A helical minibinder against aldoketomutase

The starting design is a 65-residue minibinder that lays its second and third helices across the strands and neighbouring loops of an aldoketomutase from Alphaproteobacteria. All structures and binding effects here are computed, not measured.

Target sequence: MADKDAAKGVRPSVYGFGIGVSDLKRSNAFYTELLGMKRVMDFSLSHMDEIVLLYPDGGSSLVLMHWTDGSTRDYANNPVKIVVRLEDPKAVADKIRAAGYRIIREPEPAPEVGGFIVGFAKDPDGYLVELLDAKQS

Starting design: DPYFKVTQEEIEEELKEFYDDFGISPEDLADFARKILSSIERNGGVTNERELRRAIRVALFFIIQ

Predicted structure:
């Protein structure tokens, strides 16, 4: 192939992002058991523990972070929105509700996005999670 | 029944794309690869090379702090 630099690509991407959580086991269960993510790694750093989650078929990774150094952290209700594409947003919302977490909006058609199914829930620390229908594509 | 075996050598190869620019020693590269491999195995492995590369890349950015 002619140009190695062009072949390396010039397409930026988000490999992953981290969110602070008050309880790693609880948040891991939320994202794996209810939202269907896969836990692929965990690490213990000097000041925090981390769990790395992803969907097998693609997308960015989500890293759950919990500080272990005795520092004070405010994990609750930070203004962050996590958007996930799901095969069945309604079924996921039912699982979230059955587990005792808040459903802010039942998954249903949203006119502002052309009628695609959109739902909202809160994770264990209050992070907003948008439940988007993967089937629109 | 695992279909995709992960070796330390494969992880080292992927890491070299980043660490050749940093001048990391072979010993430190191997140590990092061992930590990643141990973590992947502890969590049940990965199913294919694409998943492995995604995992390794996230590890680079979240265990170096």

On the binder's helix 2, Ser39, Arg42 and Asn43 hydrogen-bond to a target strand around Asp42. Target Met41 is covered from both helices, with binder Ile40, Ala55 and Ala59 among its partners. On helix 3, Arg54 hydrogen-bonds to the backbone of the target loop from Tyr55 to Gly59, and Phe62 lies over target Gly16, Phe17, Gly18 and Val63. Each step mutates the parent sequence, meaning the best design so far, and is compared with it. Mutated positions always belong to the binder.

Step 1 is Ile40Val/Glu51Leu, and computed binding goes down. In the parent sequence, Ile40 rests on target Met41, while Glu51 in helix 3 touches target Leu54 and forms a salt bridge with target Lys38. Valine shortens one side chain and leucine removes the other's charge, but the variant cannot be placed reliably, so the cause stays open.

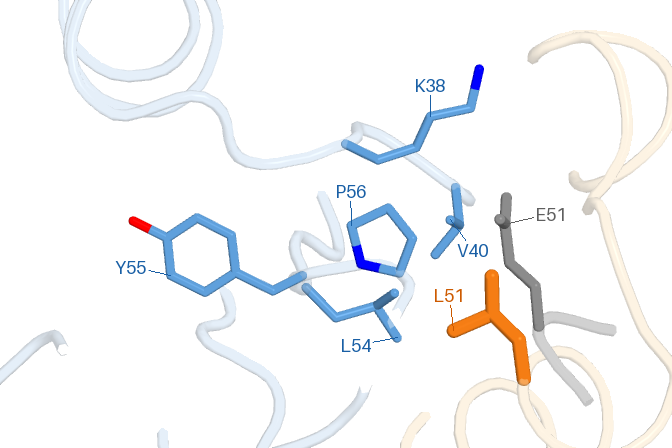
Glu51Leu, with the old side chain gray, the new one orange and target residues, including Lys38 and Leu54, blue. Here and below, any dashes link polar atoms that lie close in one sampled model; the description keeps to bonds found in a majority of the models.

With Arg50Asp/Glu51Met in step 2, computed binding goes up. Position 50 gives up a hydrogen bond to the backbone of target Asp57 and now only grazes target Gly58. Met51 loses the salt bridge but keeps contact with target Lys38 and Leu54 and reaches Pro56, whose backbone gains a hydrogen bond from binder Asn48. A flexible nonpolar chain may suit this patch, though either mutation could be responsible. Both are carried forward.

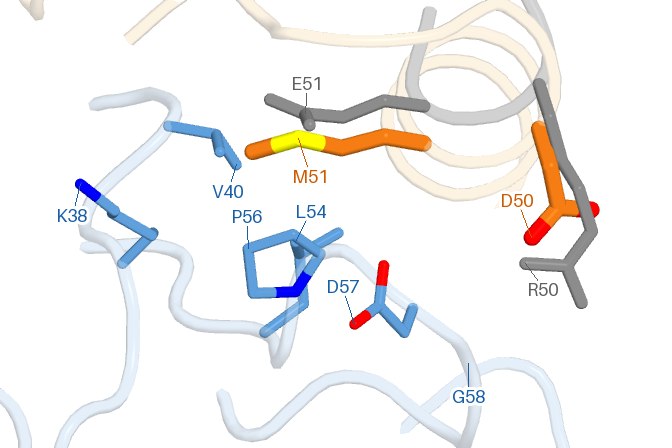
Glu51Met and Arg50Asp beside target Lys38, Leu54, Pro56, Asp57 and Gly58.

Step 3, Phe18Ile/Ala55Val/Ile63Met, sends computed binding far down. Phe18 in helix 1 had rested on target Tyr15, Ala55 on target Met41, and Ile63 in the tail on target Phe43. No dependable pose emerges. Branched valine may crowd the place where helix 3 meets the sheet, but its effect is not isolated.

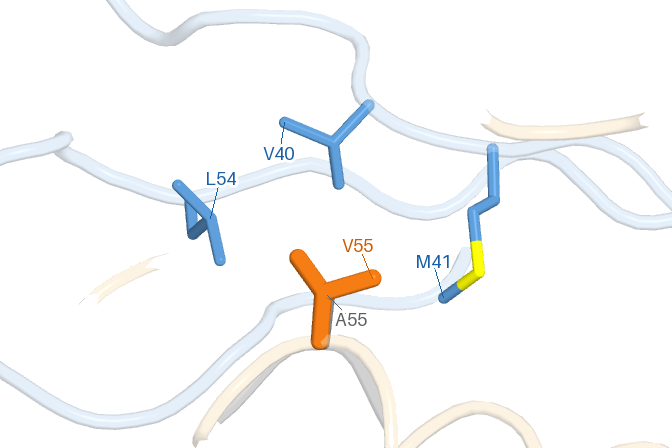
Ala55Val with target Val40, Met41 and Leu54.

In step 4, Asn43Ile/Met51Trp, computed binding drops steeply. The amide of Asn43 had hydrogen-bonded to target Arg39 and Asp42, which an isoleucine side chain cannot do. Tryptophan puts a rigid double ring where methionine had fitted against target Lys38, Leu54 and Pro56. Either could explain why the binder finds no clear position.

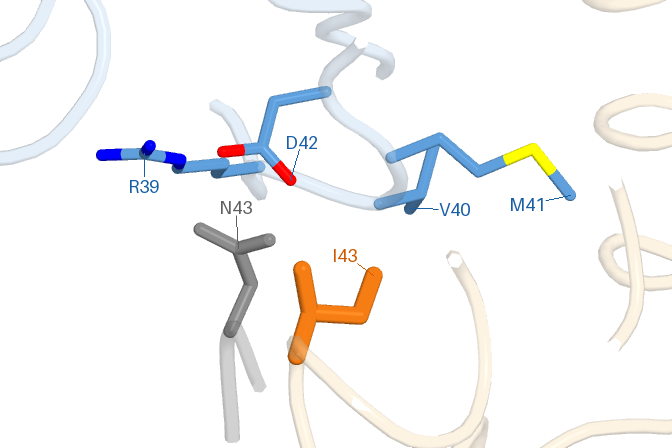
Asn43Ile along target Arg39, Val40, Met41 and Asp42.

Step 5 makes Tyr3Lys/Asn43Leu, and computed binding goes down. Position 3 has no lasting target contact before or after. Leu43 still touches target Arg39 and Met41, but the asparagine's hydrogen bonds disappear, as do those from binder Arg42 and Asn48 to the target backbone. New nonpolar contacts, such as binder Ile36 on target Met41, apparently do not make up for the polar ones.

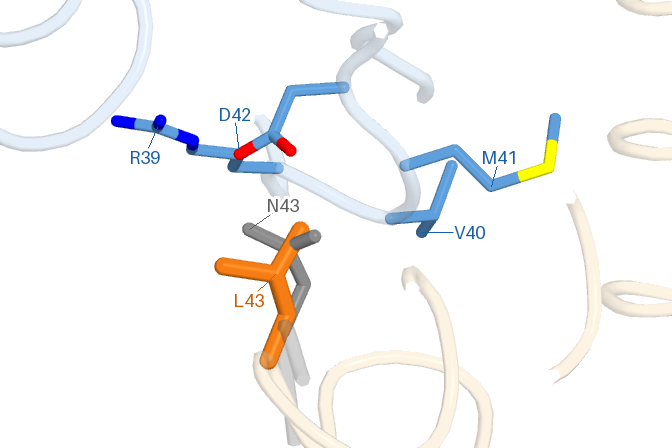
Asn43Leu facing the target strand from Arg39 to Asp42.

Arg42Lys/Arg54Trp, step 6, lowers computed binding greatly, leaving no trustworthy pose. Arg42 had made both a salt bridge and a backbone hydrogen bond with target Asp42. Arg54 had bonded to the backbone of target Tyr55, Pro56, Gly58 and Gly59. Arginine's flat guanidinium group can serve several acceptors at once, which probably neither replacement reproduces.

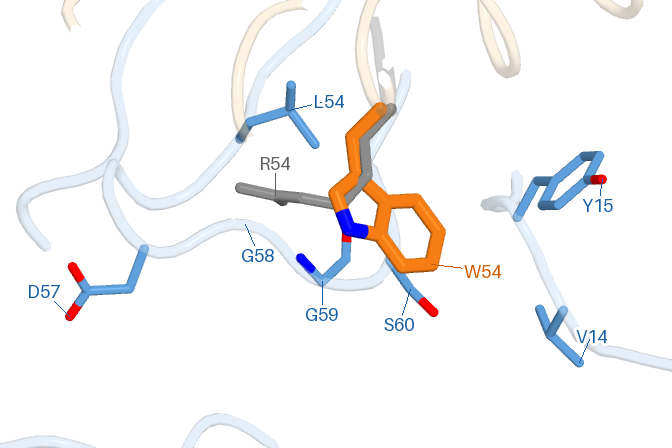
Arg54Trp near target Tyr15, Leu54, Gly58 and Gly59.

Step 7 introduces Asn43Phe/Asn48Ser/Ala59Val, and computed binding falls sharply. Phenylalanine removes the amide that bonded to target Arg39 and Asp42, serine shortens the loop residue that reached target Pro56, and valine adds bulk where Ala59 met target Met41 and Phe43. Without a reliable complex, lost hydrogen bonds and crowding both remain plausible.

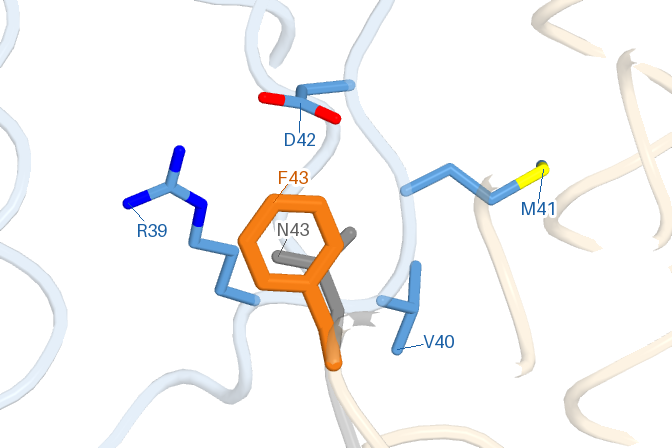
Asn43Phe with target Arg39, Val40, Met41 and Asp42.

For Arg42Ile/Asn48Ser/Asp50Phe, step 8, computed binding is far lower, and the binder's placement is uncertain. Asp50 had only brushed target Gly58, whereas Arg42 had paired with target Asp42 and Asn48 had bonded to the backbone of target Pro56. Isoleucine cannot form the charge pair, which is one likely cost.

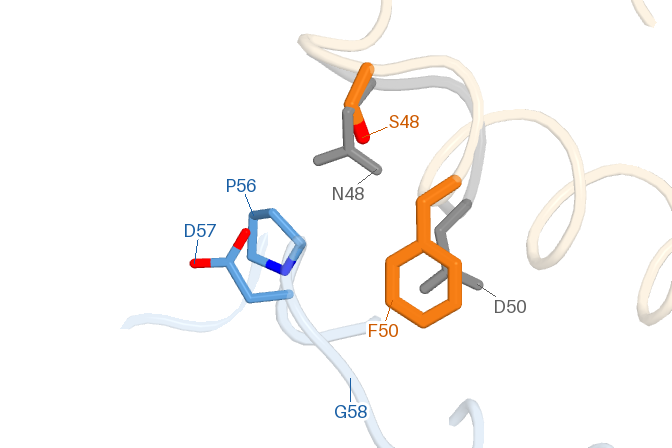
Asp50Phe and Asn48Ser beside target Pro56, Asp57 and Gly58.

Step 9 is Gly45Asn/Phe61Gly, and computed binding goes up. In the loop between helices 2 and 3, Gly45 had no steady contact in the parent sequence; Asn45 leans on target Lys38 and hydrogen-bonds to the backbone of target Arg39. Binder Val46 and Arg54 gain packing on target Val40 and Leu54 respectively, while binder Asn48 lets go of target Pro56 and binder Met51 of target Lys38. Gly61 gives up the ring's contact with target Tyr15. The added grip on the strand may outweigh these losses, although the mutations are not tested apart. Both join the parent sequence.

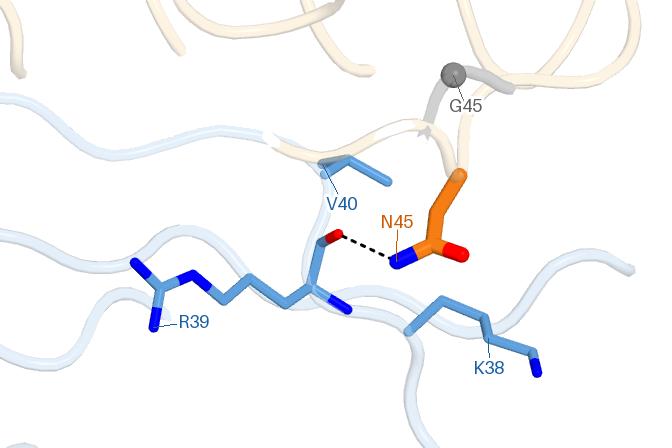
Gly45Asn with target Lys38, Arg39 and Val40.

Step 10, Asn43Glu/Arg54Leu/Gln65Tyr, takes computed binding far down and yields no credible pose. Glutamate would bring a negative charge near target Asp42, leucine cannot replace the arginine's hydrogen bonds to the target loop, and tyrosine enlarges the terminal residue that touched target His47. Disturbing both polar anchors together is probably costly.

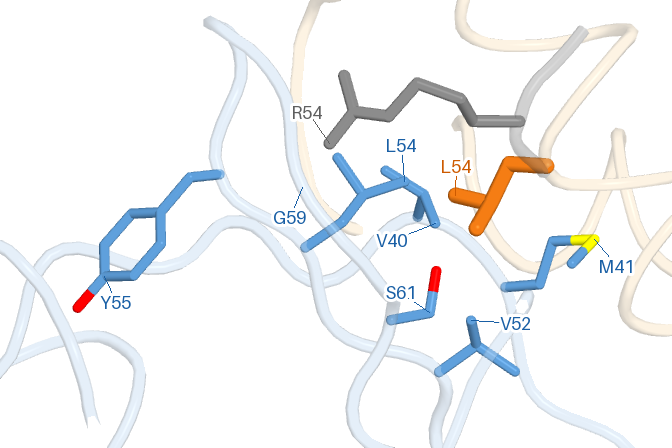
Arg54Leu, laid onto the earlier design's pose, with target Leu54, Tyr55 and Gly59.

After Arg57Glu/Ala59Gly/Gln65His in step 11, computed binding goes down a long way. Glu57 keeps the arginine's contact with target Tyr15 and even adds a hydrogen bond. However, Gly59 loses the alanine's packing on target Met41 and Phe43, His65 scarcely reaches target His47, and binder Phe18 leaves target Tyr15. The looser packing seems to matter more than the new bond.

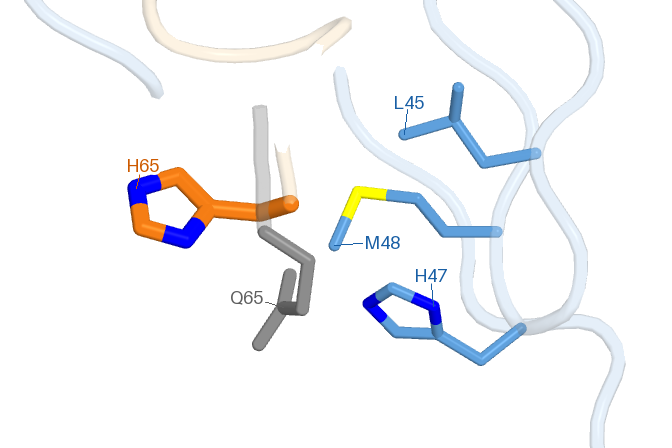
Gln65His near target Leu45, His47 and Met48.

Step 12 brings Arg57Trp/Val58Met, and computed binding declines. Trp57 stays on target Tyr15, and Met58 adds target Gly16 and Val52 to the valine's contacts with target Tyr15 and Ser61. Meanwhile binder Phe18 loses target Tyr15, and binder Phe62 trades target Gly18 for Phe43. Larger side chains may win contacts of their own while displacing their neighbours.

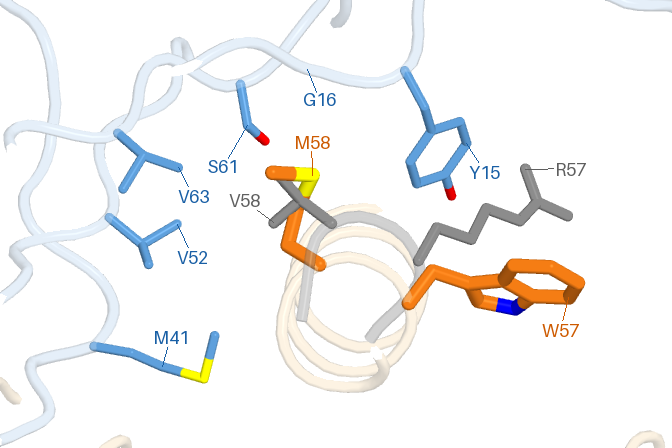
Val58Met and Arg57Trp with target Tyr15, Gly16, Val52 and Ser61.

With Ser39Ala/Ala55Val in step 13, computed binding falls heavily. Ala39 still sits on target Met41 and Phe43 but lacks the hydroxyl that bonded to the backbone of target Asp42. Val55 touches target Val40 as well as Met41. The contact changes are modest for so large a drop; the missing bond, crowding at position 55, or both may be responsible.

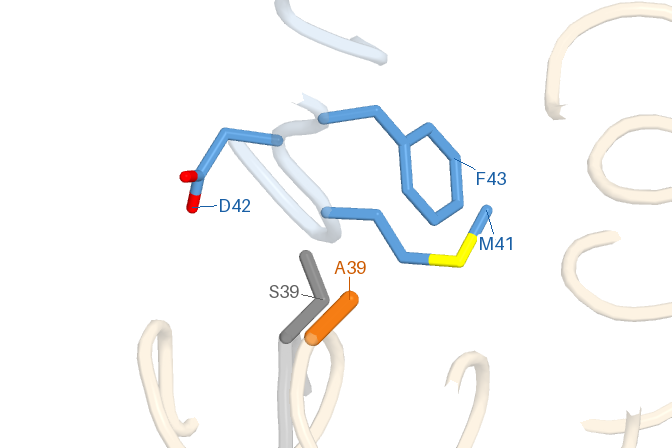
Ser39Ala beside target Met41, Asp42 and Phe43.

Step 14, Phe32Leu/Ser39Thr/Val58Thr, raises computed binding. Position 32 in helix 2 has no steady target contact in either form. Thr39 preserves the serine's packing and its bond to the backbone of target Asp42. Thr58, close to valine in shape, exchanges contact with target Tyr15 for Val52 and gains a hydrogen bond to target Ser61, while binder Phe62 regains target Gly16. Adding a polar partner without adding bulk is a plausible benefit, though not an isolated one. All three mutations are kept.

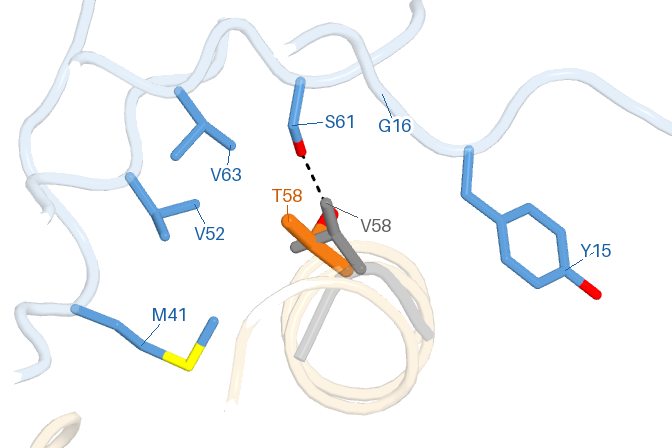
Val58Thr with target Tyr15, Val52 and Ser61.

In step 15, Ile40Gln/Arg54Lys/Phe62Tyr, computed binding goes down sharply, with no well-defined pose. Glutamine puts a polar group where Ile40 covered target Met41, and tyrosine adds a hydroxyl to the ring lying over target Gly16 to Gly18. Lysine keeps the charge of Arg54 but probably not its spread of hydrogen bonds to the target loop.

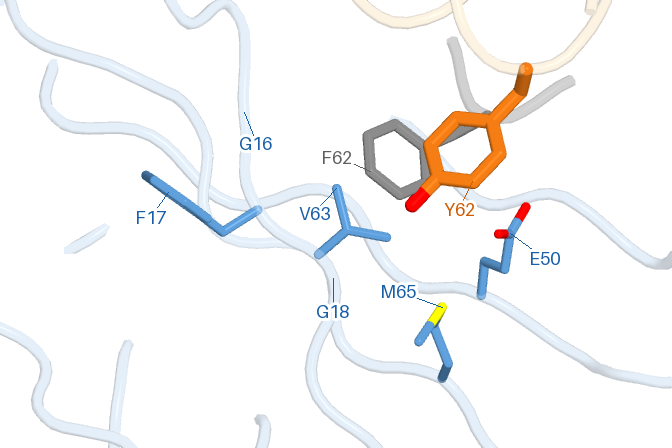
Phe62Tyr, laid onto the earlier design's pose, with target Gly16, Phe17, Gly18, Glu50 and Val63.

Ile40Phe/Ala55Phe is step 16, and computed binding plunges. Both original residues rest on target Met41, one from each helix. The variant cannot be positioned with confidence, and a reasonable inference is that there is too little room around this methionine for the added rings.

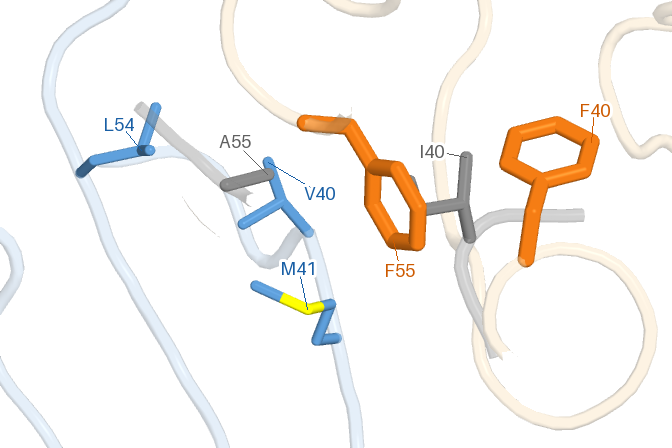
Ala55Phe and Ile40Phe around target Val40, Met41 and Leu54.

Step 17 makes Ala59Gly/Phe62Tyr, and computed binding is much reduced. Without its methyl group, position 59 only skims target Met41 and Phe43. Tyr62 hydrogen-bonds to the backbone of target Gly18 and reaches target Met65, but loses the phenylalanine's contacts with target Gly16 and Phe17. As in step 11, new hydrogen bonding does not appear to repay lost packing.

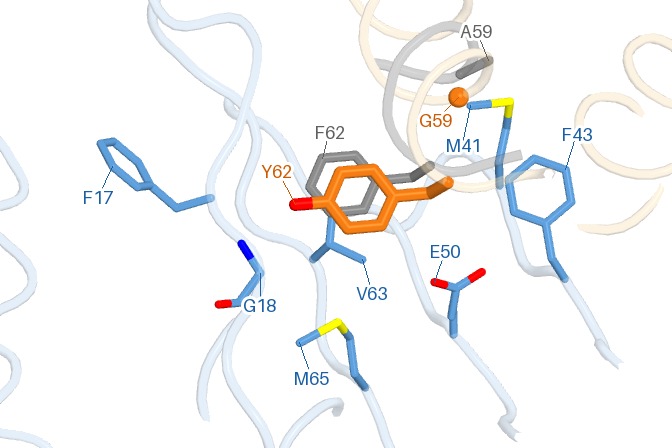
Phe62Tyr and Ala59Gly with target Gly18, Met41, Phe43, Glu50 and Met65.

Step 18, Glu17Asn/Phe62Asp/Gln65Ser, drives computed binding far down. Position 17 in helix 1 makes no lasting target contact either way. Asp62 leaves the patch that the ring covered, touches target Leu45 and puts its negative charge near target Glu50. Ser65 loses the glutamine's hydrogen bond to that glutamate and its packing on target Leu45, His47 and Met48. Repulsion and lost coverage probably both contribute.

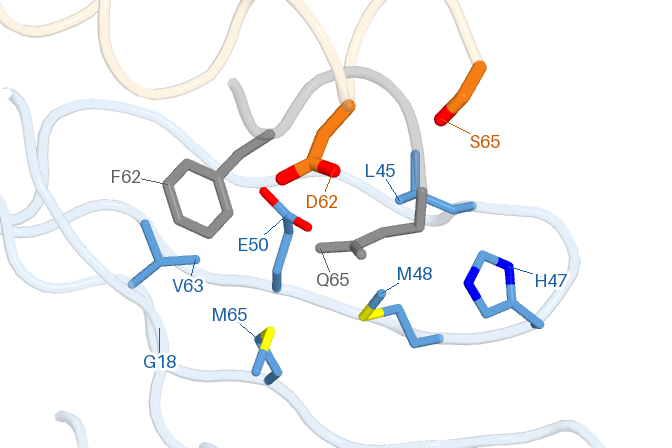
Phe62Asp and Gln65Ser near target Leu45, His47, Met48 and Glu50.

With Arg42Ala/Met51Leu/Ala59Gln in step 19, computed binding drops greatly, and no reliable complex results. Alanine removes the salt bridge to target Asp42, leucine reshapes the side chain that lay on target Leu54 and Pro56, and glutamine brings a long polar chain to the alanine's place against target Met41 and Phe43. Any of these could contribute.

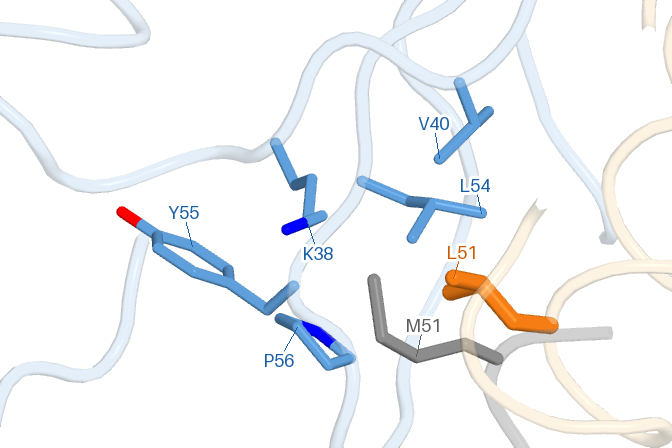
Met51Leu with target Lys38, Leu54 and Pro56.

The best design overall comes from step 14 and carries Phe32Leu/Ser39Thr/Gly45Asn/Arg50Asp/Glu51Met/Val58Thr/Phe61Gly. Its computed binding is far above that of the start, and its interface is predicted with confidence.

Final design: DPYFKVTQEEIEEELKEFYDDFGISPEDLADLARKILSTIERNGNVTNEDMLRRAIRTALGFIIQ

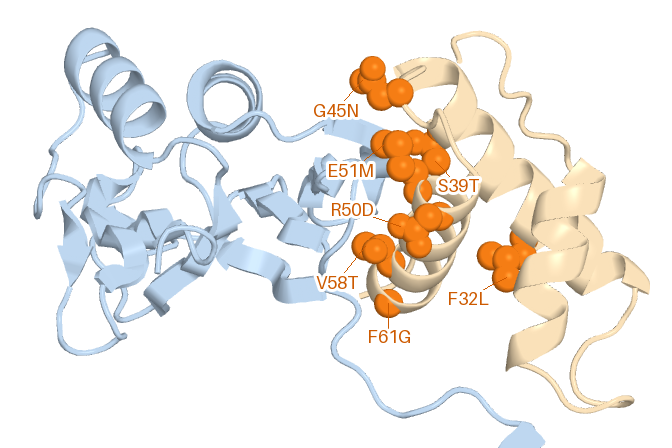
The whole final complex, with the target pale blue, the binder pale orange and side chains that differ from the start as orange spheres.

Because every step combines mutations, the preferences of single positions are inferences. The predictions favor a closely fitted nonpolar centre: binder Ile40 and the small Ala55 and Ala59 around target Met41, and binder Phe62 over target Gly16 to Gly18 and Val63. At binder position 51, they favor a flexible methionine against target Leu54 and Pro56.

Around this centre they favor polar side chains, many of which bond to the target's backbone. Along the target strand from Arg39 to Asp42, the binder does best with a small hydroxyl residue at 39, arginine at 42 and asparagines at 43 and 45. Binder Arg54 holds the target loop from Tyr55 to Gly59, binder Thr58 pairs with target Ser61, and binder Gln65 with target Glu50. The ring at binder position 61 and the salt bridge from position 51 can be given up.

The changes to avoid, according to the predictions, are replacing binder Arg42, Asn43 or Arg54, dropping the hydroxyl at 39, enlarging 55 or the pair at 57 and 58, making 59 either larger or smaller, and adding a hydroxyl or negative charge at 62.